Side-chain changes in a minibinder against ribosomal protein eL22

The starting design is a 93-residue minibinder that lays two helices across a largely looped patch of its target, the large ribosomal subunit protein eL22 of Schizosaccharomyces pombe. All structures and binding effects described here are computed, and none is measured.

Target sequence: MVKKNTKVSNKYIIDATAAVNDKIFDVAAFEKYLIDRIKVDGKTGNLGSSVVVSREGSSKIAVIAHIDFSGRYLKYLTKKFLKKHSLRDWLRVVSTKKGVYELRYYNVVVGNDEEEQ

Starting design: SEKERRLEEAVERAKLAIVFVKQRYEAIKRKFRRRGKRLRRKARREGLTKKVRRMIRDSRDEFEQTKELFYILLAAYKALLAQAKERLRRYRQ

This is the structural model for those sequences.
Amino acid sequence: MVKKNTKVSNKYIIDATAAVNDKIFDVAAFEKYLIDRIKVDGKTGNLGSSVVVSREGSSKIAVIAHIDFSGRYLKYLTKKFLKKHSLRDWLRVVSTKKGVYELRYYNVVVGNDEEEQ
Amino acid sequence: SEKERRLEEAVERAKLAIVFVKQRYEAIKRKFRRRGKRLRRKARREGLTKKVRRMIRDSRDEFEQTKELFYILLAAYKALLAQAKERLRRYRQ
């Protein structure tokens, strides 16, 4: 009998390095916010072992979900945190690759036909 | 040399970062001015209710926090510019 009954966990990374280096982003506060605000079975404060929020280095947060948990939900909570702390006007949440989000500053230079002077 | 060119580019990147943070702040100021106009119109239409007063206060408080962040970022980038200029100066001596 060949039967695989393996749960595939999703790992998400939120990289706040730029904002942490500029001393405007509190990773510990963000970690606590996620722990307090992520809903499991419609309830906050119900993570158990289903969702693990941890620090990864000094400037990144890892979220490991063993349940159905979308990257869009994590992005939403991250944006909500930024808004709560008046950072949303300065920081964007950018998906750099599958499961990895970066907090980037709003950048107006990149357009091909934008004139800056 | 290649190292000198990289040091020069770091100075220019820091200068551009300062320009961009100032430009972003101007856009943020325009956003809050437009919101202020909208809230004053709402107050004229509906009266200065508790709800409208709270919205006005919250908008003012949000702007002040955003403005504080501007000065923090500006100071950080000015420090980066000074550091980049010093590294270039040391290399050239």

The binder's V21, R24, Y25 and I28 on helix 1, with T66, L69, F70 and L73 on helix 2, gather around the target's W90. Nearby, binder K31 forms a salt bridge with target D89, and binder Q65 hydrogen-bonds to target S86. This design is the first running best, and each trial modifies whichever design holds that place.

1. Y25W+R35E enlarges a helix 1 ring that rests against target W90 and reverses a positive charge close to target K83. Does the variant lose or gain affinity? It is predicted to lose affinity, so the starting design stays. Binder W25 still meets target W90, and E35 finds no lasting partner. Although the binder picks up contacts with target V108 and D113, its T66 backbone loses a hydrogen bond to W90. The bigger ring may disturb that fit, but neither change is tested alone.

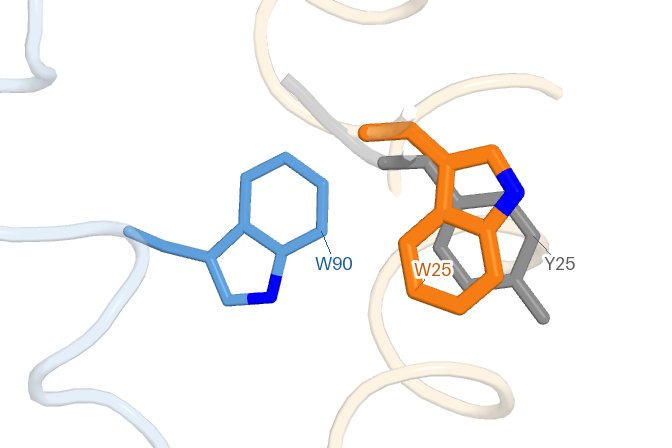
Close-up of Y25W beside target W90, with the old side chain gray, the new one orange and target residues blue. Only one of the repeated predictions is pictured each time, with dashes for its possible hydrogen bonds; the text counts only contacts that most of the models share.

2. F20L+K37R alters two helix 1 residues: F20 touches target V109, while K37 has no regular partner. Would the binder hold its target any differently? No, predicted binding is essentially the same, and the changes are set aside. Binder L20 leans on target V108 instead, and R37 stays out of contact. Exchanging one hydrophobic contact for another along this loop seems to matter little.

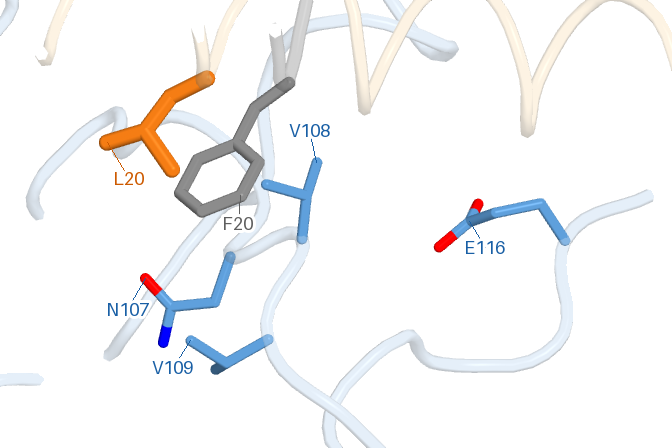
Close-up of F20L with target N107, V108, V109 and E116.

3. R24N+Y25L shortens two neighbors on helix 1. Both touch target W90, and R24 also lies against target Y106 and hydrogen-bonds to the backbone of target D89. Does this affect binding? It seems to: predicted binding weakens greatly, and the pair is dropped. The variant cannot be placed reliably on the target, so there are no new contacts to interpret. Thinning the cover around W90 is one possible cause.

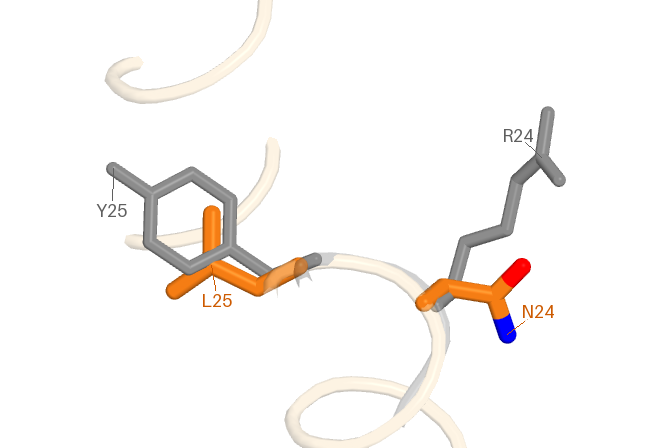
Close-up of R24N+Y25L, with the old binder laid onto the new pose.

4. Suppose I28V+Q83E is introduced, trimming a helix 1 residue that touches target D89 and W90 and charging a helix 2 residue with no steady partner. What happens to binding? It is predicted to weaken slightly, so the running best stands. Binder V28 reaches D89 but no longer W90, and binder T66 loses its backbone hydrogen bond to that tryptophan. The binder's E83 remains unengaged, which makes the missing methyl group the likelier, though unproven, cause.

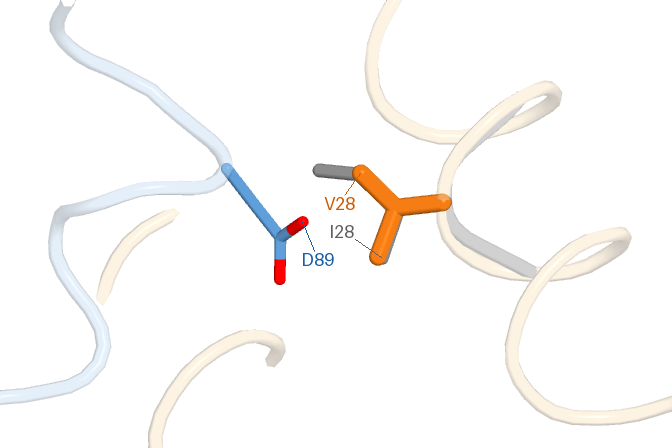
Close-up of I28V with target D89, the old binder overlaid on the new pose.

5. R24N alone replaces the arginine that spans target D89, W90 and Y106. Would you keep it or drop it? Drop it; predicted binding suffers badly. Binder N24 preserves the hydrogen bond to the D89 backbone and still touches W90, but it loses Y106. The hydrogen bond by itself thus appears insufficient. Arginine's length and flat, positively charged tip suit aromatic neighbors, and asparagine offers neither the reach nor the charge.

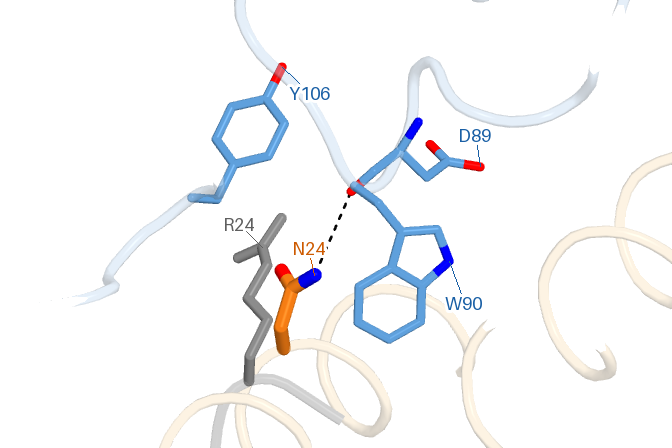
Close-up of R24N with target D89, W90 and Y106.

6. E9R+F20N reverses a helix 1 charge that has no steady target contact and puts a small amide in place of the ring touching target V109. Is affinity lost or gained? A slight gain is predicted, and this variant becomes the running best. Binder N20 settles against target N107 and hydrogen-bonds to its backbone, a natural match for a loop with exposed peptide groups. Binder R9 has no lasting partner, though it could attract the target's acidic tail from a distance. The credit cannot be divided between them.

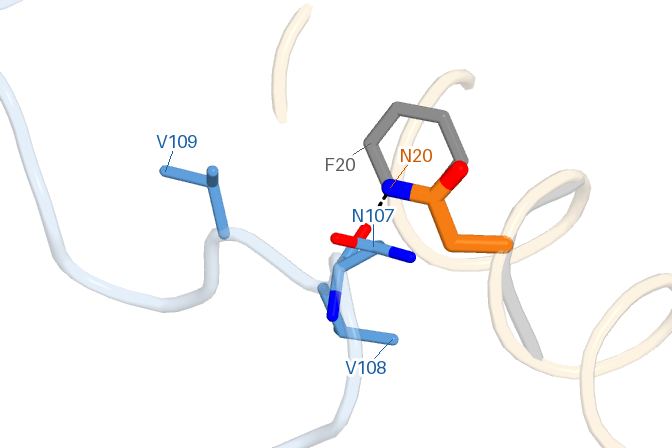
Close-up of F20N with target N107, V108 and V109, the old binder overlaid on the new pose.

7. L69T puts a smaller, partly polar residue on helix 2, where leucine touches target I24, L87 and W90. Would the binder bind any differently? Yes, it is predicted to bind more strongly, and the change joins the running best. Binder T69 keeps target I24 and W90 while letting go of L87, and binder K31 now rests against its salt-bridge partner, target D89. Threonine's shape may let the helices seat better, but the contacts do not fully explain the gain.

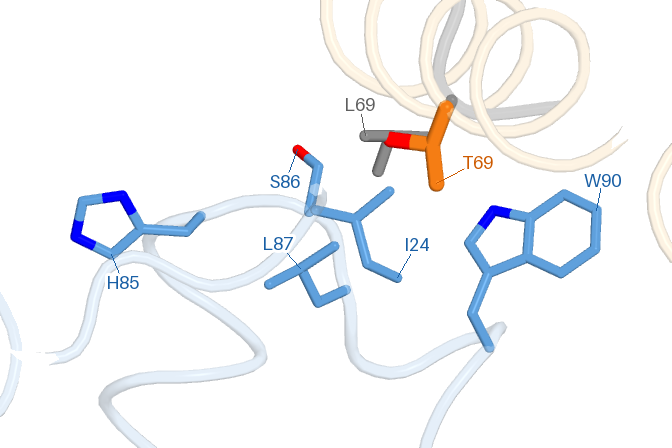
Close-up of L69T with target I24, H85, S86, L87 and W90.

8. R24H+T69M replaces the arginine beside target D89, W90 and Y106, along with the threonine touching target I24 and W90. Is binding affected? It appears so: computed binding is far weaker, and neither change is kept. Binder H24 retains the arginine's partners and adds target V108, while M69 reaches target L87. Farther along helix 2, however, Y77 loses its hold on target D22. A short, mostly neutral histidine may be a poor substitute even with the same neighbors, though methionine could share the blame.

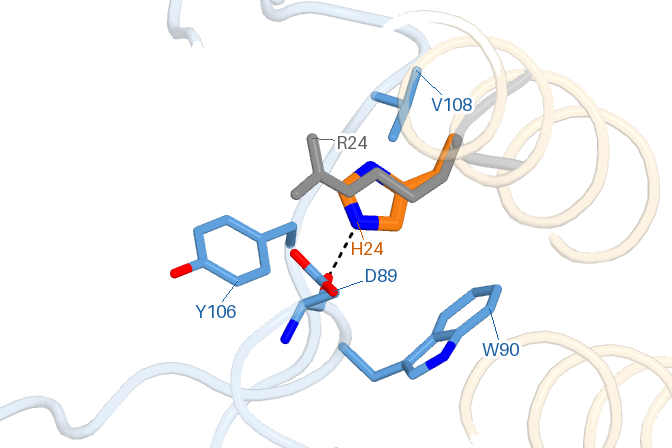
Close-up of R24H with target D89, W90, Y106 and V108, the old binder overlaid on the new pose.

9. Suppose R24L+Y25L places leucines at two positions that touch target W90, the first of which also meets target D89 and Y106. What becomes of binding? It is predicted to weaken sharply, leaving the running best unchanged. No trustworthy arrangement of the complex emerges, so any explanation rests on chemistry. Leucine supplies no charge, aromatic ring or side-chain hydrogen bond, and hydrophobic bulk alone seems inadequate for this pair of positions.

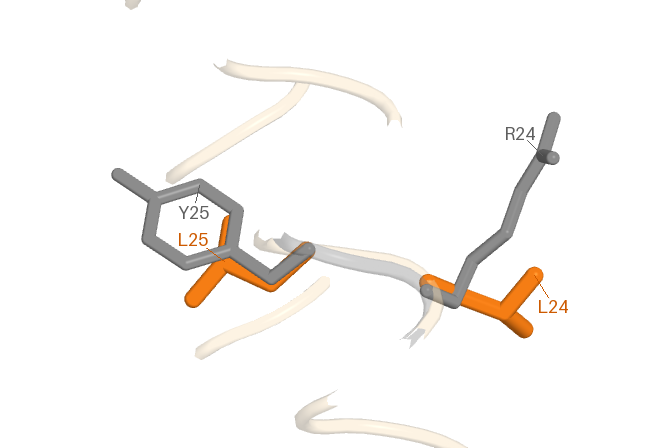
Close-up of R24L+Y25L, with the old binder laid onto the new pose.

10. E62S+Y77R alters helix 2, where E62 forms a salt bridge with target K83 while lying near target D89, and Y77 hydrogen-bonds to target D22. Would you keep this variant or drop it? Keep it; predicted binding improves, making it the running best. Binder R77 forms a salt bridge with D22, and S62 only grazes target S86. The serine gives up a salt bridge but also removes a negative charge beside D89. Either change, or both, may help by better matching the target's acidic residues.

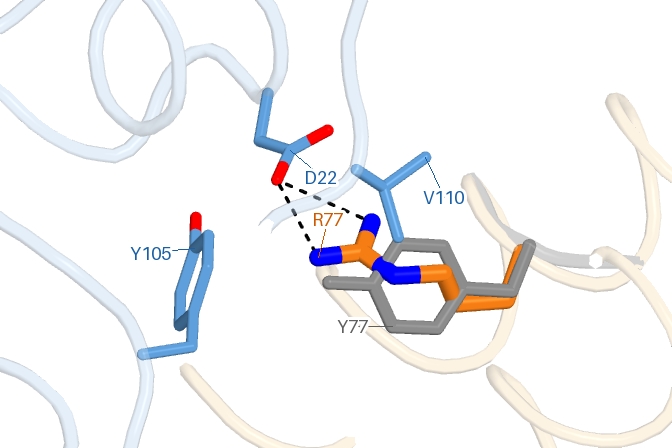
Close-up of Y77R with target D22, Y105 and V110, the old binder overlaid on the new pose.

11. T69I+L80E makes the residue touching target I24 and W90 fully hydrophobic and puts an acid at a helix 2 position with no steady partner. Does affinity fall or rise? Neither, by prediction, so the running best is retained. Binder I69 adds contact with target L87, binder V19 and N20 reach target V109, and E80 lands near the like-charged target D22. Extra contact and repulsion might cancel, or isoleucine might simply fit as threonine does, since both branch close to the backbone.

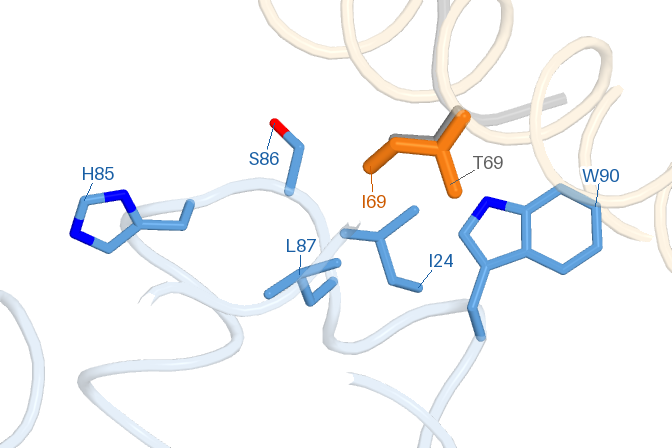
Close-up of T69I with target I24, H85, S86, L87 and W90.

12. F32Y adds a hydroxyl to a helix 1 ring that only brushes target D89. Would binding be any different? No, it is computed to be about the same, and the change is not carried forward. Binder Y32 does hydrogen-bond to D89. Such a bond may earn little because both partners must give up bonds to water to form it.

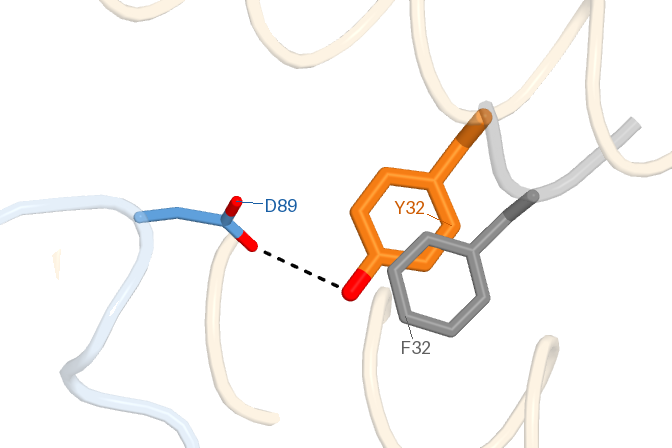
Close-up of F32Y with target D89.

13. N20W puts the largest side chain where the binder's asparagine now rests against target N107 and V108. Does that affect binding? It doesn't appear to: the prediction hardly moves, and N20 stays. Binder W20 spreads over target W90, Y105, Y106 and V108 and hydrogen-bonds to the Y106 backbone, while binder R6 and R13 meet the target's acidic tail. These added contacts do not explain the level result, though they suggest that position 20 has room for very different residues.

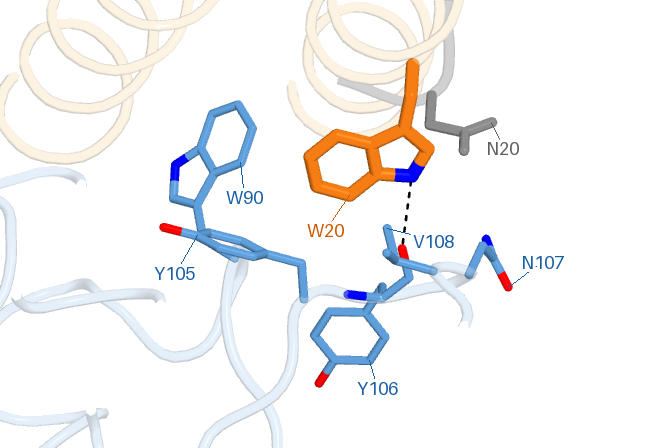
Close-up of N20W with target W90, Y105, Y106, N107 and V108.

14. Suppose I28K brings a positive charge to the helix 1 position that touches target D89 and W90. What would binding do? It is expected to weaken greatly, so isoleucine is retained. Binder K28 forms a salt bridge with D89 but leaves W90. Meanwhile binder K31 loses its own bridge to D89, and binder T66 loses its backbone hydrogen bond to W90. The lysine seems merely to displace an existing charge pair while sacrificing hydrophobic contact with the tryptophan.

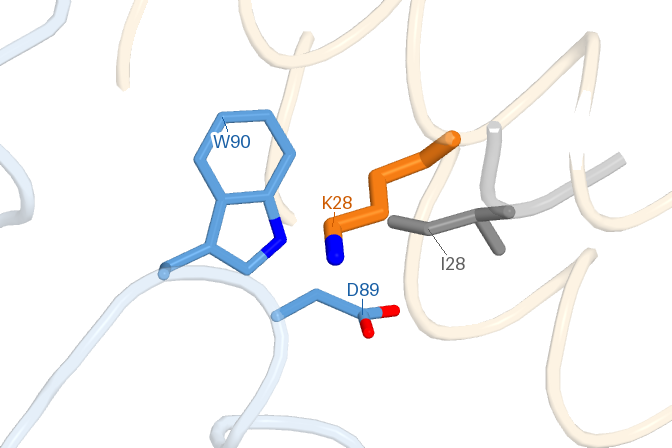
Close-up of I28K with target D89 and W90.

15. R24Q+T66F changes both helices: R24 meets target D89, W90 and Y106, and T66 touches W90 and hydrogen-bonds to it through the backbone. Keep it or drop it? Drop it; computed binding suffers severely. Binder Q24 holds D89 and W90 but trades target Y106 for V108. Binder F66 lies against target S86 instead of W90, and binder V21 and Y25 also lose the tryptophan. The enclosure around W90 appears to open, though either change could be responsible.

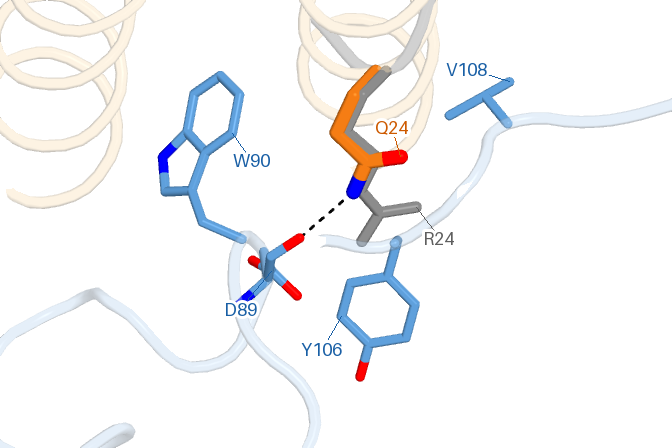
Close-up of R24Q with target D89, W90, Y106 and V108, the old binder overlaid on the new pose.

The best design overall is the variant from trial 10, which carries E9R+F20N+E62S+L69T+Y77R and is predicted to bind far better than the start, with a confidently modelled interface.

Final design: SEKERRLERAVERAKLAIVNVKQRYEAIKRKFRRRGKRLRRKARREGLTKKVRRMIRDSRDSFEQTKETFYILLAARKALLAQAKERLRRYRQ

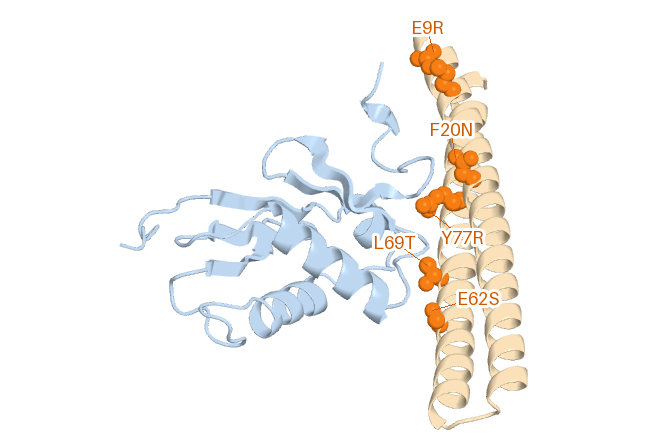
The whole final complex, with the target pale blue, the binder pale orange and the side chains that differ from the start as orange spheres.

So what does this target want from a binder? The predictions favor a close enclosure of target W90, built from the binder's hydrophobic V21, I28 and L73, aromatic Y25 and F70, and compact T66 with its backbone hydrogen bond. They strongly favor arginine at binder position 24, spanning the target's D89 backbone, W90 and Y106; every variant without it fares far worse. At binder position 69, threonine is preferred to leucine, while nearby I72 supplies hydrophobic contact with target I24.

Around that center, the favored binder offers polar and positive partners: K31 for target D89, Q65 for target S86, and R77 for target D22, the last tested only together with a small, neutral S62. Binder position 20 accepts a range of side chains. The predictions argue against replacing the binder's R24, putting lysine at position 28, or accepting new contacts at the rim at the cost of the fit around the target's W90.